# Designing a minibinder against a JAB1/MPN/MOV34 domain

The target is a JAB1/MPN/MOV34 metalloenzyme domain-containing protein from Gemmatimonadota. Its binding site spans helices and loops, with aromatic side chains lying among charged ones.

Target sequence: MIIDRTVLDEIRRAVETQYPNEGCGLLVGEVGGGVRVAHQLAMTNRRIGDGAKAKRYWIAPEDFRAASHAVAAAGLEIVGVYHSHPDAPACPSSYDREHAWPWYRYLIVSVADGTASDVRAWQLRDDRSGFIEHAVRIEN

Starting binder, 80 residues: MVKVDKDLLNYLLYKMREILDSEFSDNGIDYKVDGYKVDPYIDDDGNDVVSLMALVTYEKKTGGKKRRRRRIFVFSVKVN

A model of the two together, with the target as the first chain:
Amino acid sequence: MIIDRTVLDEIRRAVETQYPNEGCGLLVGEVGGGVRVAHQLAMTNRRIGDGAKAKRYWIAPEDFRAASHAVAAAGLEIVGVYHSHPDAPACPSSYDREHAWPWYRYLIVSVADGTASDVRAWQLRDDRSGFIEHAVRIEN
Amino acid sequence: MVKVDKDLLNYLLYKMREILDSEFSDNGIDYKVDGYKVDPYIDDDGNDVVSLMALVTYEKKTGGKKRRRRRIFVFSVKVN
Repeated sequence: MIIDRTVLDEIRRAVETQYPNEGCGLLVGEVGGGVRVAHQLAMTNRRIGDGAKAKRYWIAPEDFRAASHAVAAAGLEIVGVYHSHPDAPACPSSYDREHAWPWYRYLIVSVADGTASDVRAWQLRDDRSGFIEHAVRIEN
Repeated sequence: MVKVDKDLLNYLLYKMREILDSEFSDNGIDYKVDGYKVDPYIDDDGNDVVSLMALVTYEKKTGGKKRRRRRIFVFSVKVN
């Protein structure tokens, strides 16, 4: 996965702002010989329940619909989702596996004590048996 | 939270087909539904909602070249 440094810095700031809750958003770009992320769209974590946003994220289908329409109208694609793990590793959980689309890239940002740290990219196998890690290449 | 029976599922799929035909087939664009998810939930206003999300592959012509694109479409109903 290739990502512009400016976009990655936006993602880091967005998820730090949401700490101790999970921040989330959409990865926008193109699929060619690989996945290129040229934009991000911060999304509202609408997970219901006291303290639930610190452990899980949820993007409302209506918010996703609006974003999907806008991205397509711009001639671009949603290529994945990002979210943060407050005080936890940048590794996908069983919840992440159950809710992922196989074609998307999942960028997970560890937010250690309020500071964005590890950034790792994952793709669910087509049979949903687990995730494959992808290299994150930052372009300046 | 609402349980999704076969009748509700069939309704959701029918409405999704109408949406996709309007977006693609009516404009001469072939599409394929690669998969879908059905999410029952309670929205911010306390309504029982069921959403169907469909992953769709279609072709986009640019300058006479065909490119494969994927897009997720969403249809929701309030069932309270």

The binder meets the site mainly through three strands. The first carries K37 and Y41, the second M53 and L55, and the third R69, R70, I72 and V74. They face a surface that includes the target's W58, P61, F64, W101, W103 and Y104.

All structures and outcomes here are computed: a prediction, rather than a laboratory measurement, decides each comparison. Every step changes the running best and is compared with it.

## Step 1: V49L

The binder bearing V49L is predicted to stick to the target better than the running best, here the starting design. On the second strand, V49 makes no steady target contact, while the longer leucine just reaches the target's E62. Binder Y41 also gains a hydrogen bond to the E62 backbone, so the benefit may be indirect. V49L is carried forward.

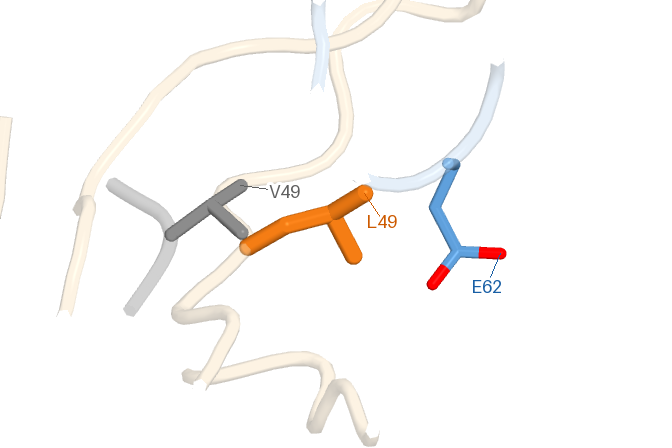
V49L near target E62, with the old side chain in gray, the new one in orange and target residues in blue. Dashes in these pictures mark polar contacts in a single prediction; the text follows the consensus of the predictions, so the two can differ.

## Step 2: K37R/R70D

With K37R/R70D included, the binder is expected to underperform the running best by far. Binder K37 hydrogen-bonds to the backbone of target H99 and rests against W101, while binder R70 lies against target W103. The variant cannot be placed reliably on the target. Reversing the charge at position 70 is the more drastic change, but this pair alone cannot assign blame. Both changes are dropped.

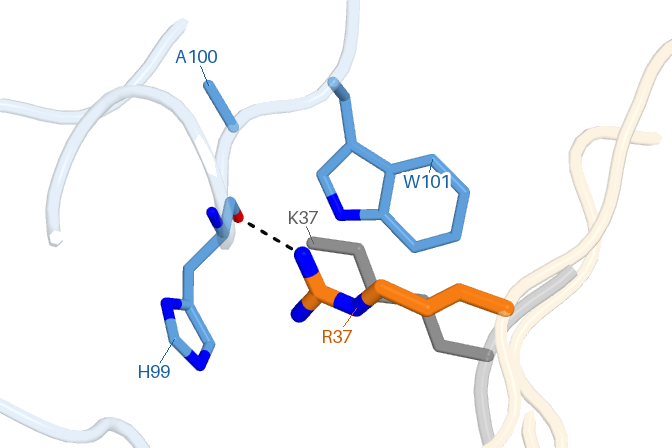
K37R beside target H99, A100 and W101.

## Step 3: Y41R

The binder bearing Y41R performs far worse than the running best in the prediction. Y41 lies against the target's W58 and P61 and hydrogen-bonds to the E62 backbone. With arginine, no dependable complex emerges. A flexible, charged chain is probably a poor substitute for a flat ring against tryptophan and proline. Y41 stays.

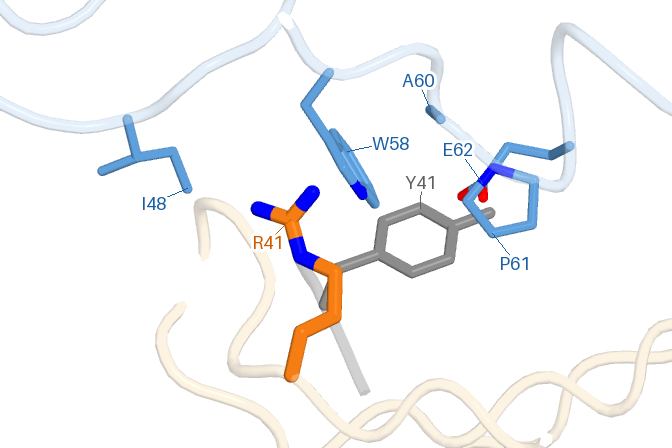
Y41R with target W58, A60, P61 and E62.

## Step 4: R70K

As a result of R70K, predicted affinity increases. Lysine keeps the positive charge and, like arginine, lies against the target's W103. The neighboring binder residue R69 gains a hydrogen bond to the backbone of target V31. This suggests a small adjustment of the third strand, although the contacts at position 70 do not themselves explain the gain. R70K joins V49L in the running best.

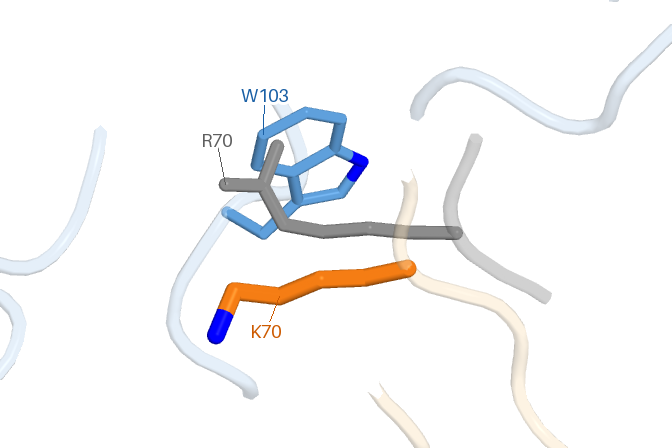
R70K beside target W103.

## Step 5: K37W/K70Y

Here is what K37W/K70Y does to this binder: it sharply lowers predicted affinity. Aromatic rings replace the lysines that meet the target's W101 and W103, and the binder's placement becomes uncertain. Tryptophan may be unable to reproduce lysine's hydrogen bond to the H99 backbone, and both changes remove a positive charge. Their effects cannot be separated, and neither is kept.

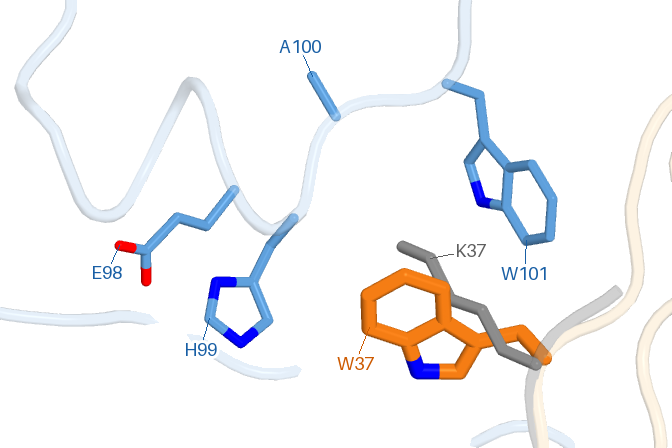
K37W near target H99, A100 and W101, with the variant laid onto the earlier design's pose.

## Step 6: I72Y

The binder bearing I72Y is predicted to stick to the target far less well than the running best. Binder I72 nestles among the target's F64, W101 and Y104. With tyrosine there, the prediction yields no trustworthy arrangement. The likely reason is that a larger ring with a polar hydroxyl fits badly in this aromatic pocket. I72 is retained.

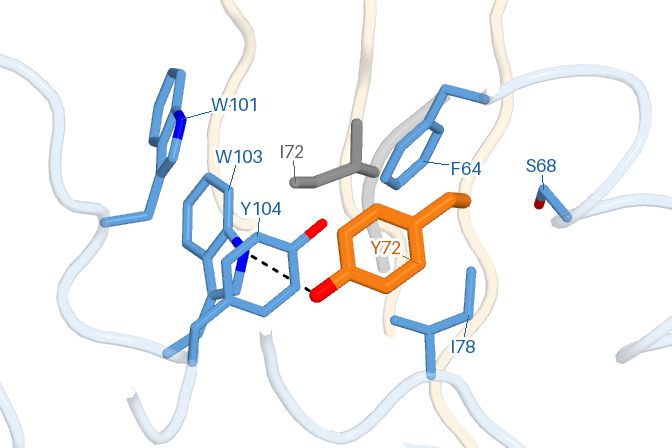
I72Y among target F64, W101, W103 and Y104.

## Step 7: K70D/I72W

As long as K70D/I72W is included, the binder is expected to fall far behind the running best. Aspartate puts a short, negative side chain where lysine lay along target W103, and tryptophan brings still more bulk than tyrosine to the pocket between F64, W101 and Y104. No reliable binding mode is found. Either change could be responsible, and both are discarded.

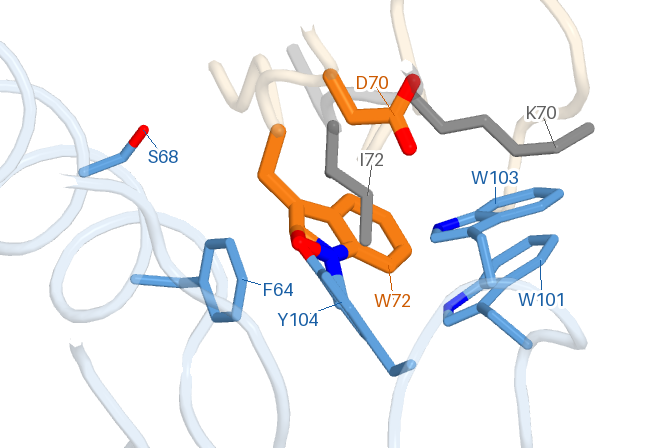
K70D/I72W with target F64, W101, W103 and Y104.

## Step 8: K37R

The binder bearing K37R performs about like the running best in the prediction. Arginine preserves both the hydrogen bond to the target's H99 backbone and the contact with W101, while binder R67 gains a hydrogen bond to the backbone of target G32. This tolerance points to R70D as the probable cause of the loss in step 2, though the background differs slightly. K37 stays.

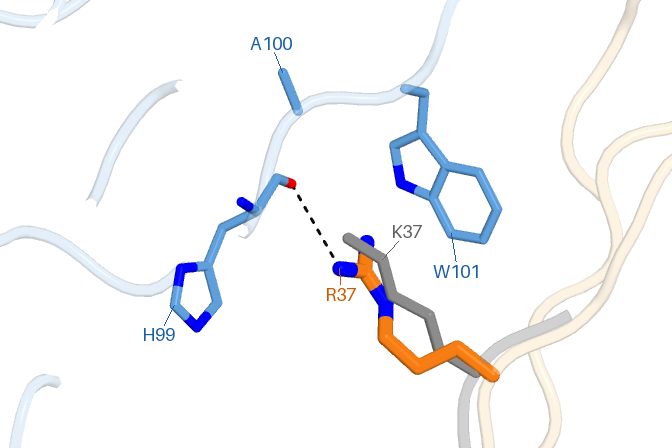
K37R next to target H99, A100 and W101.

## Step 9: G35E/D39F

As a result of G35E/D39F, computed affinity rises. On the first strand, G35 only grazes the target's W101, whereas glutamate lies against it and forms a salt bridge with R128. D39 only brushes the target's W58 and P61, whereas phenylalanine settles against both, as suits a nonpolar ring.

Binder K37 now sits near the like-charged target R128, a repulsion that E35 may offset. Both changes look useful, but neither is tested alone, so the credit belongs to the pair. Both are carried forward.

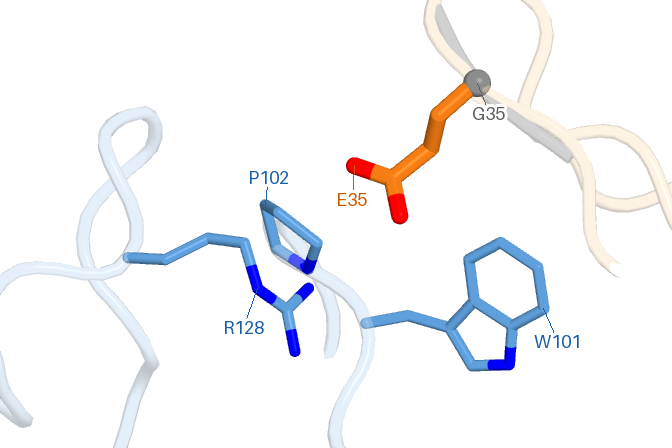
G35E with target W101, P102 and R128.

## Step 10: I72V

The predicted effect of I72V is to leave affinity about unchanged. Valine keeps isoleucine's contacts with the target's F64, W101 and Y104, along with the backbone hydrogen bond to Y104. Binder K70 gains a backbone hydrogen bond to target W103. The pocket apparently accepts a slightly smaller branched side chain far more readily than a tyrosine ring. With no clear gain, I72 remains.

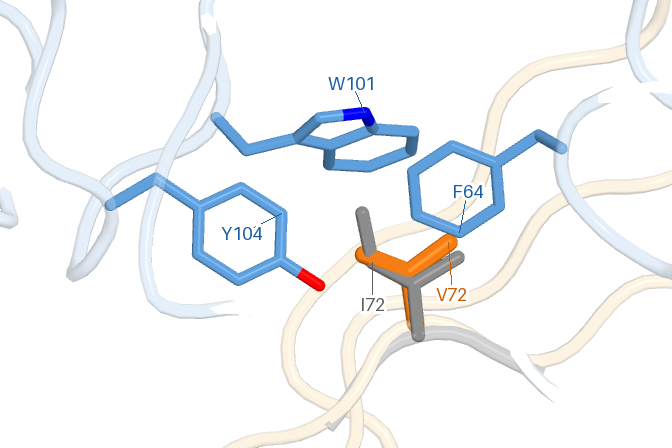
I72V among target F64, W101 and Y104.

## Step 11: R69T

The binder bearing R69T is predicted to stick to the target about as well as the running best. R69 touches target V31 and hydrogen-bonds to its backbone, while the shorter threonine instead touches and hydrogen-bonds to target E77. Binder K60 gains a salt bridge with E77, but binder F39 loses contact with target W58. These gains and losses may cancel. R69 is kept.

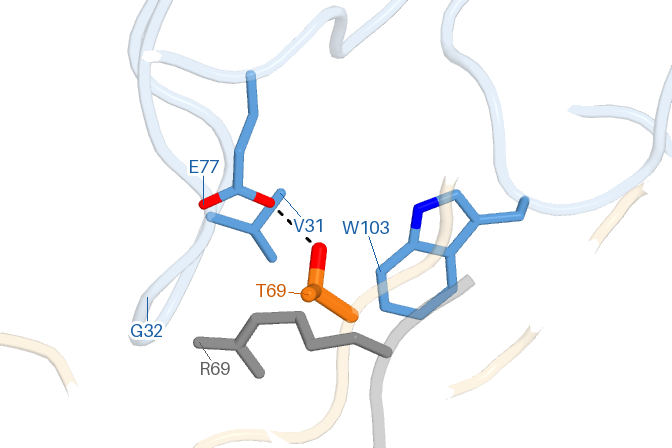
R69T near target V31, G32, E77 and W103.

## Step 12: R68K

With R68K included, the binder is expected to track the running best closely. Binder R68, on the third strand, only skims the target's W103 and D126, and lysine makes no lasting contact. Little seems to depend on this peripheral side chain's contacts. The change is not adopted.

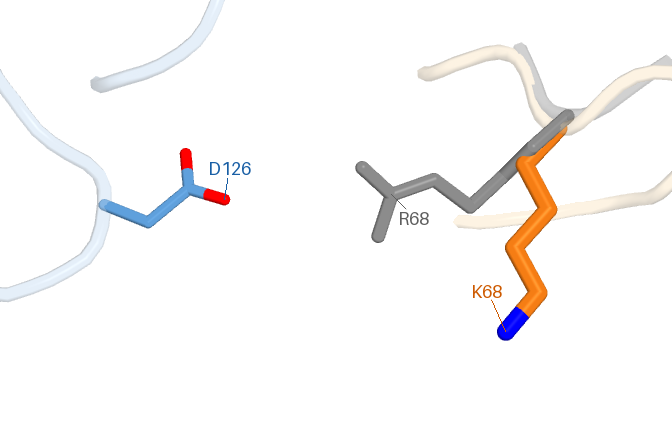
R68K near target D126.

## Step 13: R68K/I72V

The binder bearing R68K/I72V performs much like the running best in the prediction. Binder K68 brushes target W103, and V72 retains the contacts with F64, W101 and Y104. Binder K70 again gains a backbone hydrogen bond to W103. These conservative changes are about neutral together, as they are apart, and neither is carried forward.

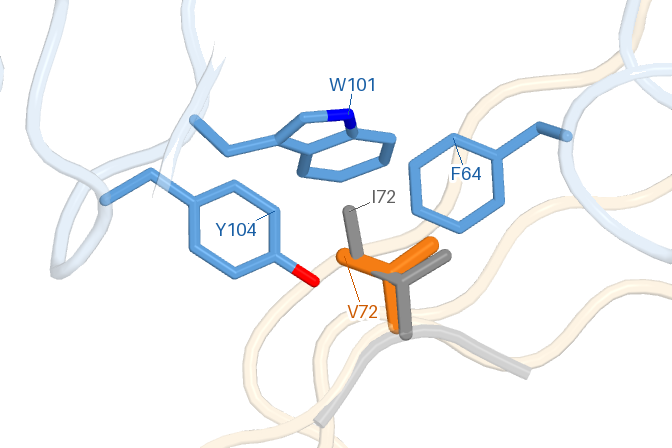
I72V beside target F64, W101 and Y104.

## Step 14: K37R

With K37R, now made alongside E35 and F39, predicted affinity holds. Arginine hydrogen-bonds to the backbone of target A100 as well as H99 and still rests against W101. Like lysine, it lies near the target's positive R128. The added hydrogen bond brings no clear advantage, so K37 stays.

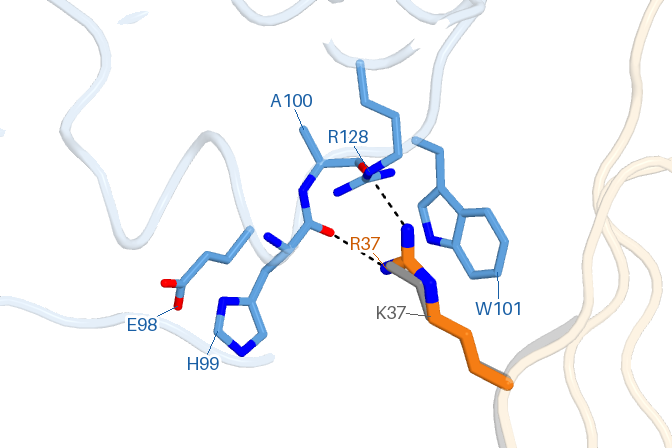
K37R with target H99, A100, W101 and R128.

## Step 15: K37E/M53W

Here is what K37E/M53W does: it greatly lowers predicted affinity. Glutamate at position 37 loses the hydrogen bond to the target's H99 backbone and the contact with W101, and only grazes R128 despite their opposite charges. On the second strand, tryptophan touches the same target residues as M53: P61, F64 and W101.

Binder V74 gains contact with target F64, but binder F39 loses W58 and P61, and Y41 loses A60. The first strand may be loosened by losing K37, displaced by the bulkier W53, or both. Neither change is kept.

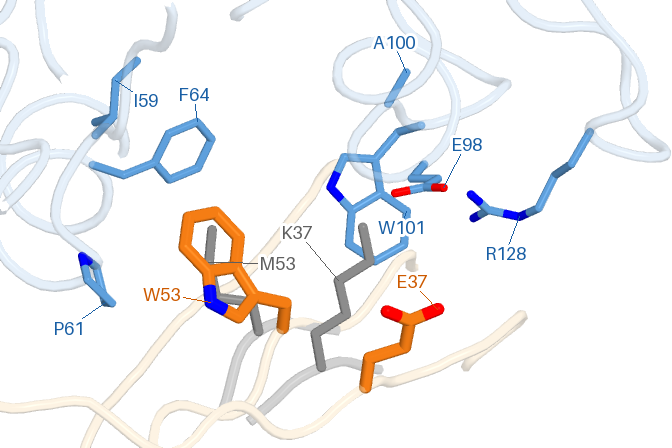
K37E/M53W with target P61, F64, W101 and R128.

## Step 16: L55Y/I72V

The binder bearing L55Y/I72V is predicted to stick to the target far more weakly than the running best. Binder L55 lies against the target's W101, P102 and Y104, next to the pocket that holds I72. The variant has no convincing placement. Because I72V alone is about neutral on this same background, L55Y is the likely cause, perhaps through crowding. Both changes are dropped.

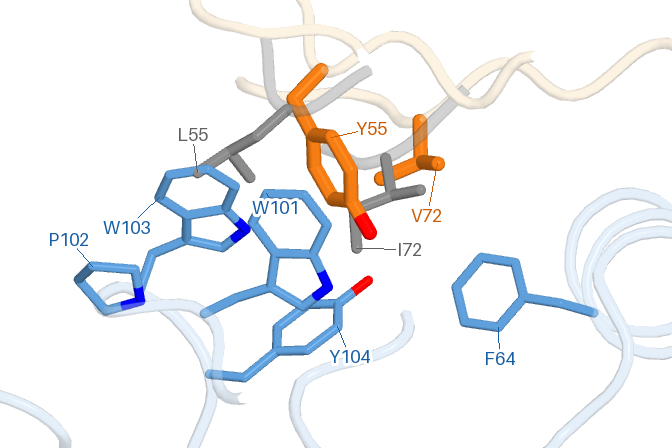
L55Y/I72V among target F64, W101, P102 and Y104.

## The resulting design

The overall best is the design from step 9, carrying G35E/D39F/V49L/R70K. It is predicted to bind far better than the start, and its interface is modelled with confidence.

Final sequence: MVKVDKDLLNYLLYKMREILDSEFSDNGIDYKVDEYKVFPYIDDDGNDLVSLMALVTYEKKTGGKKRRRKRIFVFSVKVN

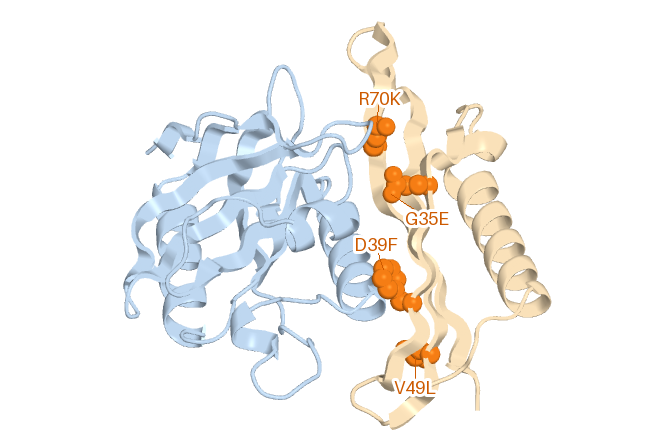
The final complex, with the target in pale blue, the binder in pale orange and side chains that differ from the start as orange spheres.

## What this target wants from a binder

The predictions favor aliphatic side chains against the target's F64, W101 and Y104: isoleucine or valine at binder position 72, supported by L55 and M53. Against target W58 and P61 they favor aromatic rings, namely Y41 and F39, the latter gained together with E35, which pairs with target R128. Leucine is preferred to valine at nearby position 49.

Long, positive side chains suit the binder positions beside W101 and W103. Position 37 accepts lysine or arginine, either of which reaches the H99 backbone, while position 70 does better with lysine. Positions 68 and 69 tolerate the changes tried. The binder's D44, S51, V74 and S76 also contact the target but remain untested.

The predictions argue against arginine at 41, tyrosine at 72, and probably tyrosine at 55 and aspartate at 70. Tryptophan at 37, 53 or 72, glutamate at 37 and tyrosine at 70 also warrant caution, though each appears only in a pair whose effects cannot be separated.